# Side-chain replacements in a minibinder against a YuzF family protein

The target is a YuzF family protein from Psychrobacillus.

Target sequence: MNERSSVEFVSPFDGYVFQAAESLIGTNIAVQTTKNILQGKLTAVAPDHLVVNVGGVPFYVRIQAIVWISPNISK

Starting binder sequence: PSADEIVREAVRLLREGSEEKLMEAFMLLMSAVENGQYEVLEKFREAIENGEAPRYRASQVLIVLRIEAAKRQ

None of these binders has been made or assayed; all structures and outcomes are predictions.

## Design 1: E19Q, R45Y, I67Y

With E19Q, R45Y and I67Y, predicted affinity falls sharply. In the starting binder, our first template, Glu19 hydrogen-bonds to target Ser11, Arg45 lies against target Trp68, and Ile67 meets target Ala20 and Leu24. The variant cannot be placed reliably. Tyrosine may be too bulky at position 67, but any of the replacements could be responsible.

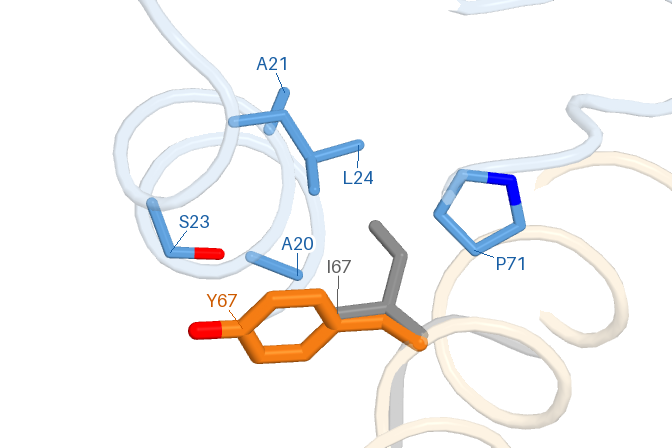
I67Y overlaid on the template's pose near target Ala20 and Leu24, with the old side chain gray, the new one orange and target residues blue. These views use one predicted model apiece and draw its polar contacts as dashes; only those that persist from model to model count as bonds in the text.

## Design 2: M23H, M27D, Q37R

Combining M23H, M27D and Q37R improves predicted binding, and this design becomes the template. On binder helix 2, Met23 touched target Phe13 and Tyr16; His23 keeps only Tyr16. Binder positions 27 and 37 make no lasting contact before or after. Elsewhere, binder Glu19, Ile63 and Ala70 gain packing against target Ser11, Val17 and Pro71, respectively, so the benefit may come from a subtle resettling of the binder.

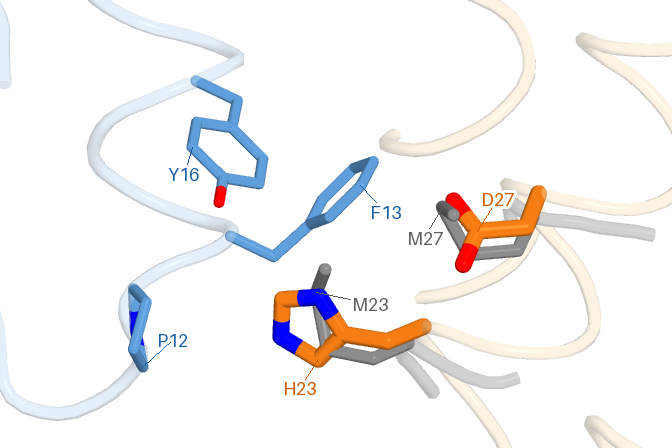
M23H and M27D, with target Pro12, Phe13 and Tyr16.

## Design 3: R45E, R55M, S59N

The design carrying R45E, R55M and S59N ranks far lower, with no dependable pose. In the template, Arg55 hydrogen-bonds to the target backbone at Gln64 and Ile66, and Ser59 does so at Ile66 and Val67. Methionine cannot donate such bonds, and asparagine may not fit where serine does. The charge reversal beside target Trp68 is another suspect.

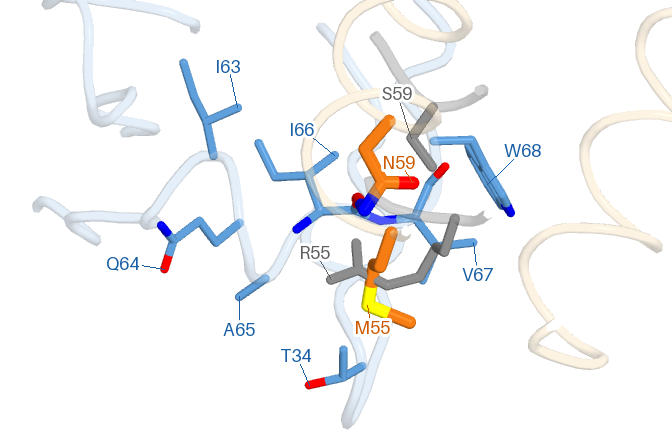
R55M and S59N, with target Thr34, Gln64, Ile66 and Val67.

## Design 4: R45H, R57K, V64Y

R45H, R57K and V64Y greatly reduce predicted binding. The template's Val64 nestles among target Phe13, Tyr16 and Val17, where tyrosine probably lacks room. Lysine keeps the charge with which binder Arg57 pairs with target Asp14, though not its geometry. The new contacts cannot be established.

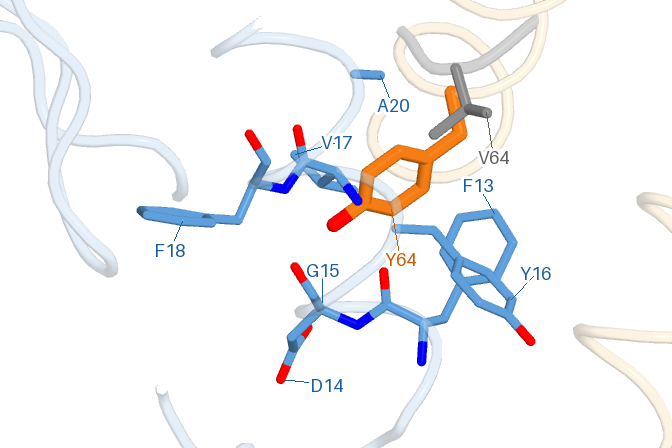
V64Y overlaid on the template's pose, with target Phe13, Tyr16 and Val17.

## Design 5: R45L, R57S

Predicted affinity falls steeply with R45L and R57S, and the binder's placement becomes uncertain. Serine cannot reproduce the salt bridge from binder Arg57 to target Asp14. Leucine lacks the long, cationic side chain that may suit target Trp68. Either loss could matter.

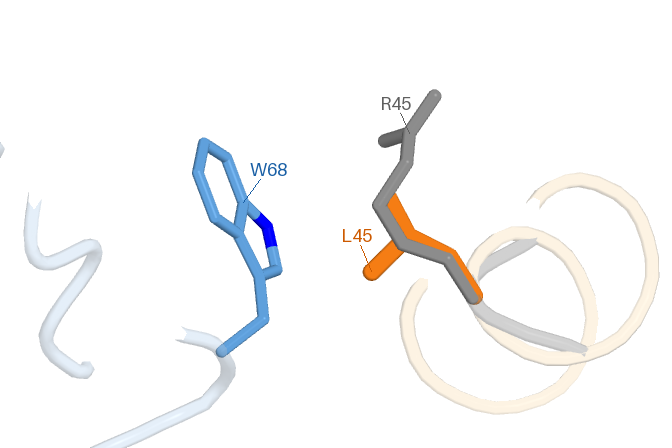
R45L overlaid on the template's pose, beside target Trp68.

## Design 6: R45K, R57M, L62E

Together, R45K, R57M and L62E rank far below the template and yield no trustworthy complex. Binder Arg45 and Leu62 both rested against target Trp68. Glutamate at 62 would put a negative charge beside that ring, plausibly a poor match, while methionine at 57 cannot form the salt bridge.

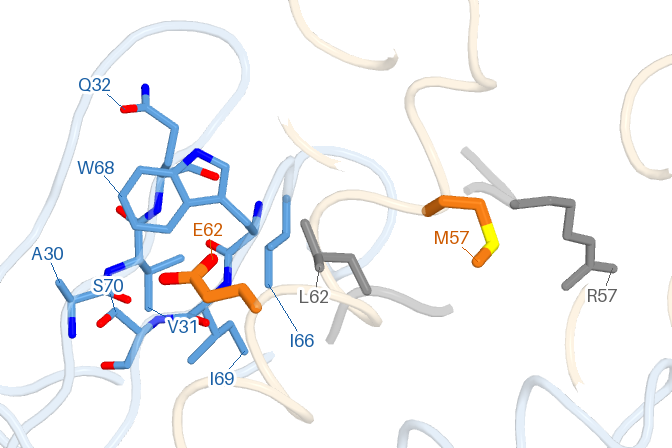
R57M and L62E overlaid on the template's pose, with target Ile66, Trp68 and Ile69.

## Design 7: E19Q, R66N

With E19Q and R66N, predicted affinity rises sharply, and both pass into the template. Binder Glu19 bonded to target Ser11; neutral Gln19 instead lies against target Val10 and Pro12 and hydrogen-bonds to the Phe13 backbone. Binder Asn66 keeps arginine's bond to the backbone of target Ile69, with a shorter side chain that may be easier to hold still.

Binder His23 also gains a bond to the target's Ser11 backbone, while binder Gln60 loses its bond to target Asp14. Neither replacement can take sole credit. E19Q also appeared in design 1, a reminder that a combination's outcome does not judge each member.

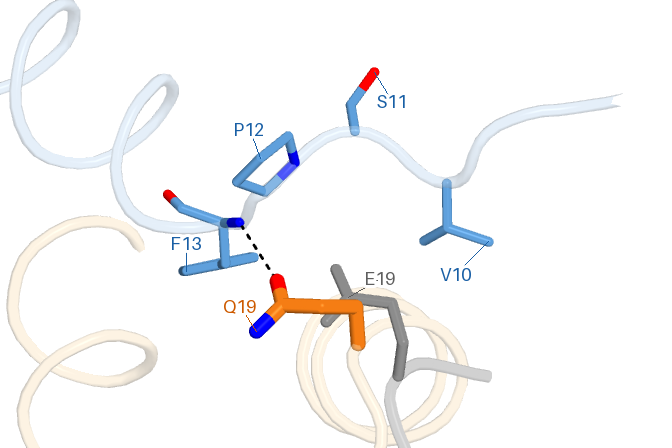
E19Q, with target Val10, Ser11, Pro12 and Phe13.

## Design 8: Q60W, A70W

Predicted binding is much reduced by Q60W and A70W. On binder helix 4, Gln60 touched target Phe13 and Val17, and Ala70 touched target Pro71. The large indole rings may hold the helix off the target, although no reliable pose is available to confirm this.

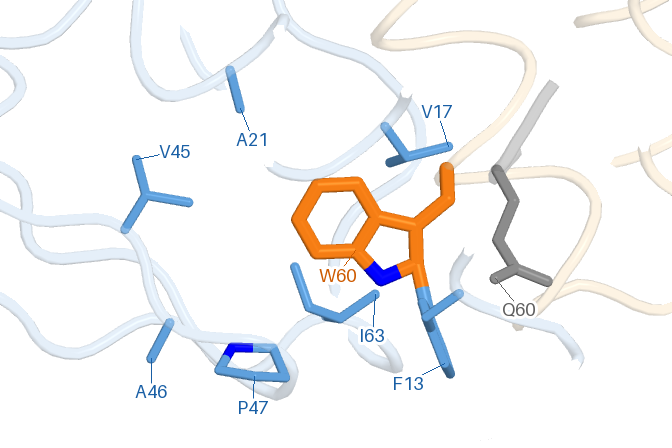
Q60W, with target Phe13, Val17 and Ile63.

## Design 9: R55K, Y56S

The pair R55K and Y56S ranks far lower, leaving the binding mode unresolved. Lysine keeps the charge of binder Arg55 but lacks the forked group that can span backbone oxygens at target Gln64 and Ile66. Serine removes the ring that binder Tyr56 laid against target Gln64. Preserving charge is not enough here.

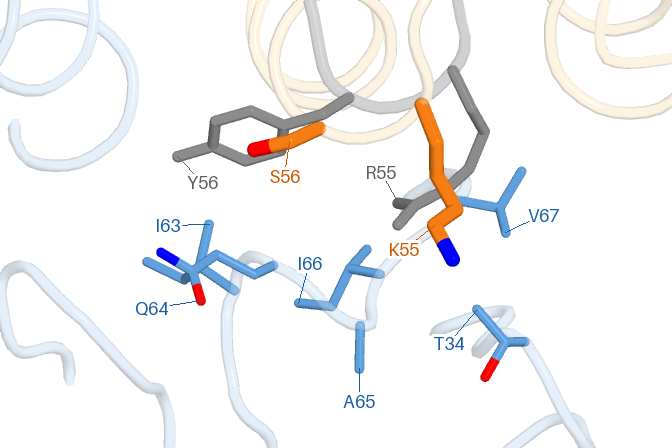
R55K and Y56S, with target Thr34, Gln64 and Ile66.

## Design 10: V64L, N66Y

After V64L and N66Y, predicted affinity falls a long way. Binder Val64 fitted among target Phe13, Tyr16, Val17 and Ala20, where even leucine might crowd. Tyrosine at 66 may forfeit the backbone bond to target Ile69. The variant's pose is too uncertain to separate these explanations.

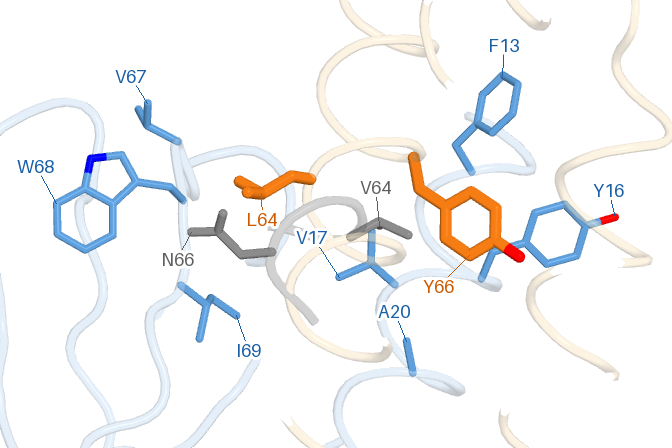
V64L and N66Y, with target Tyr16, Val17, Trp68 and Ile69.

## Design 11: R45Q, N66D

R45Q with N66D strongly reduces predicted binding. Binder Gln45 still meets target Trp68, but Asp66 only grazes the target and loses the Ile69 bond, perhaps because aspartate lacks asparagine's hydrogen-bond donor. Binder Gln19, His23 and Arg55 also lose bonds to the target backbone. New bonds to target Ser11 and Asp14 apparently do not compensate.

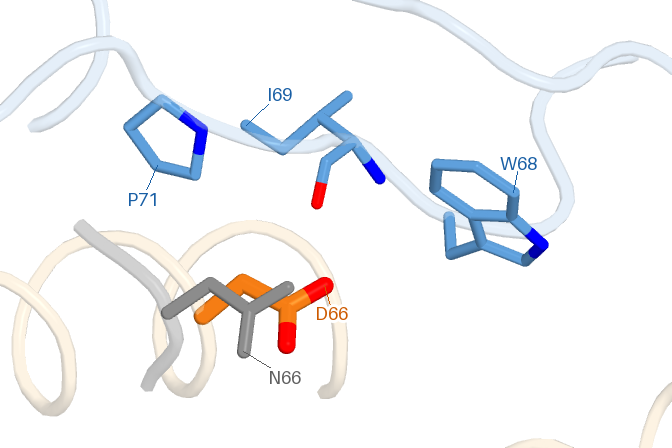
N66D, with target Trp68, Ile69 and Pro71.

## Design 12: E20R, A70Q

Predicted binding is essentially unchanged by E20R and A70Q, so the template stays. Binder Arg20 keeps the contact with target Val10 and adds a salt bridge to target Glu8. Binder Gln70 still meets target Pro71, while Arg55 leaves target Thr34. An added salt bridge need not help, possibly because water competes for the charges.

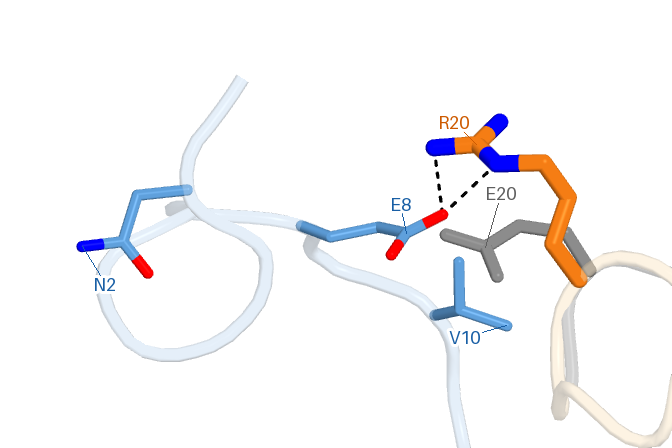
E20R, with target Asn2, Glu8 and Val10.

## Design 13: Q60F, V64L

Q60F and V64L send the design far down the ranking, without a credible pose. Both original binder residues contacted target Phe13 and Val17. More hydrophobic side chains might seem suited to that surface, but, as in designs 8 and 10, the extra volume may not fit.

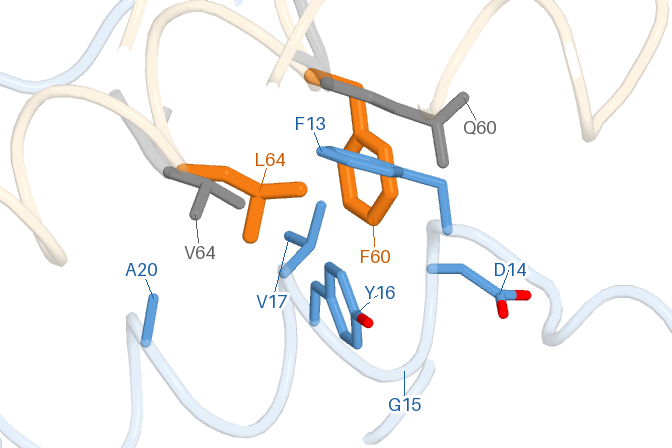
Q60F and V64L overlaid on the template's pose, with target Phe13, Tyr16 and Val17.

## Design 14: F26Y, R45Y, Y56F

A large fall in predicted affinity follows F26Y, R45Y and Y56F. The template's residues touched target Phe13, Trp68 and Gln64, respectively; where their replacements sit is unclear. A buried hydroxyl at 26 or the loss of arginine at 45 could be costly, and the change at 56 cannot be excluded.

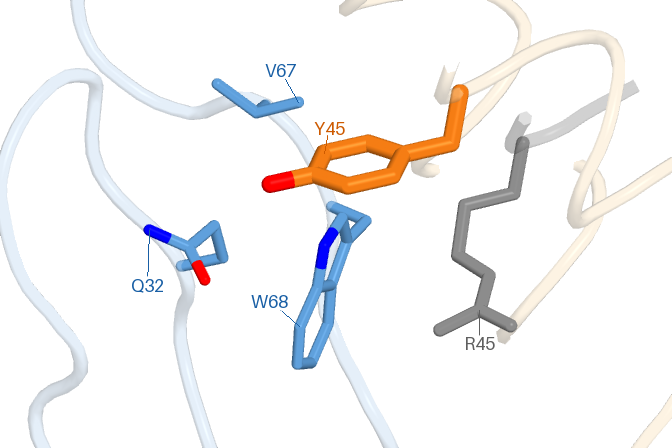
R45Y, with target Gln32, Val67 and Trp68.

## Design 15: R55Y, V61A

The design with R55Y and V61A ranks much lower and has no well-defined placement. Tyrosine is unlikely to reproduce binder Arg55's bonds to the target backbone, and alanine offers less surface to target Phe13 than binder Val61 did.

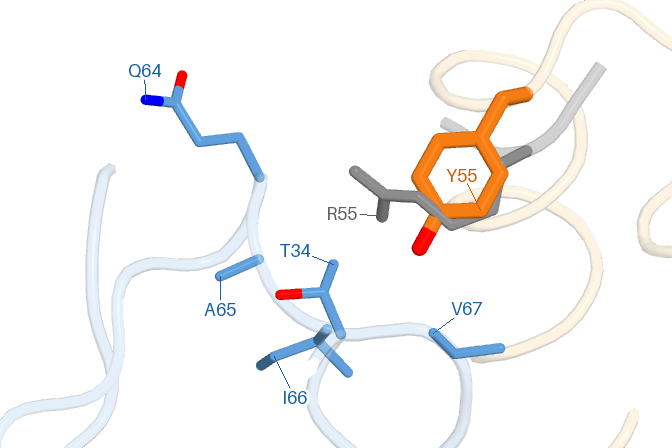
R55Y, with target Thr34, Gln64 and Ile66.

## Design 16: H23F, I63M

H23F and I63M reduce predicted binding severely. Binder Phe23 touches target Pro12 and Phe13 but gives up histidine's Tyr16 contact and Ser11 backbone bond. Binder Met63 keeps isoleucine's partners. Binder Gln19 trades its bond to the target's Phe13 backbone for one to Ser11, and binder Arg55 loses target Ile66. The disrupted hydrogen bonds offer a likely explanation.

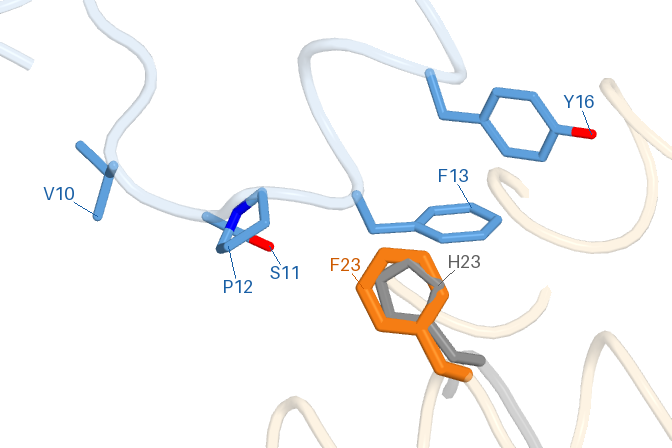
H23F, with target Ser11, Pro12, Phe13 and Tyr16.

## Design 17: Q19M, L22M, Y56E

Predicted affinity falls with Q19M, L22M and Y56E. Both methionines contact target Phe13, but binder Met19 cannot make glutamine's backbone bond. Binder Glu56 scarcely reaches target Gln64, where tyrosine rested. Binder His23 and Arg55 again lose bonds to the target backbone, suggesting that nonpolar contact substitutes poorly for this network.

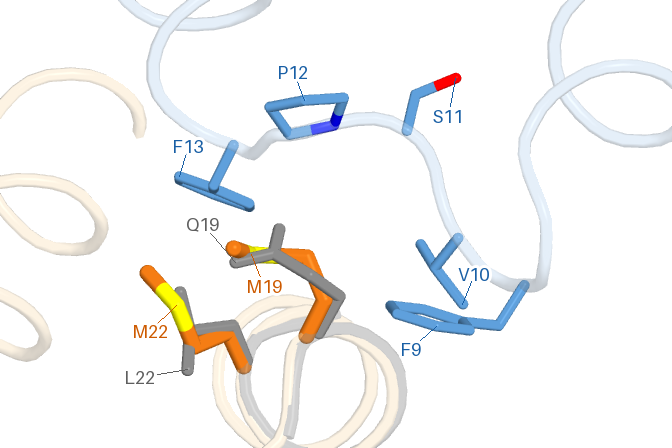
Q19M and L22M, with target Val10, Pro12 and Phe13.

## Design 18: E49A, N66M

With E49A and N66M, the design ranks far lower. Binder Ala49 loses glutamate's hydrogen bond to target Trp68. Binder Met66 lies against target Trp68 and Ser70 instead of bonding to the Ile69 backbone. Binder Arg55 and Ile63 also lose contacts, hinting that helix 4 shifts.

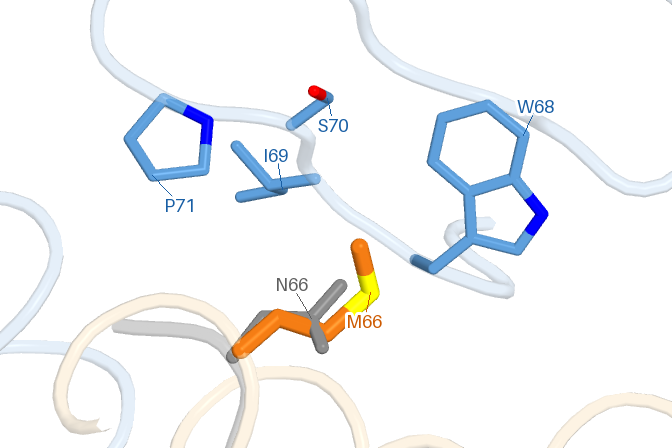
N66M, with target Trp68, Ile69 and Ser70.

## The resulting binder

Design 7 is the best overall and ranks far above the start. It carries E19Q, M23H, M27D, Q37R and R66N.

Final sequence: PSADEIVREAVRLLREGSQEKLHEAFDLLMSAVENGRYEVLEKFREAIENGEAPRYRASQVLIVLNIEAAKRQ

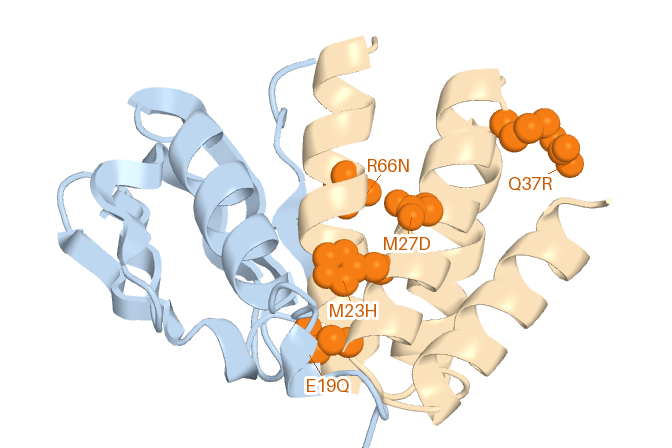
The whole final complex, with the target pale blue, the binder pale orange and side chains that differ from the start as orange spheres.

## What this target wants from a binder

The predictions favor a closely fitted nonpolar center. Binder Leu22, Phe26, Val61 and Val64, joined by Gln60, gather around target Phe13. Binder Ile63 and Ile67 extend the cover over target Val17, Ala20, Leu24, Ile66 and Ile69.

Around that center, they favor side chains that hydrogen-bond to the target backbone: binder Gln19 and His23 at target Phe13 and Ser11, and binder Arg55, Ser59 and Asn66 along the target's stretch from Gln64 to Ile69. Target Trp68 is served by packing from binder Arg45 and Leu62 and a hydrogen bond from Glu49.

They disfavor designs that enlarge binder positions 60 or 64, replace Arg45, Arg55 or Arg57, or remove hydrogen-bond donors at 19, 23 or 66. Binder positions 20 and 70 appear to tolerate arginine and glutamine, respectively. Because every design changes several residues, these single-position preferences remain inferences.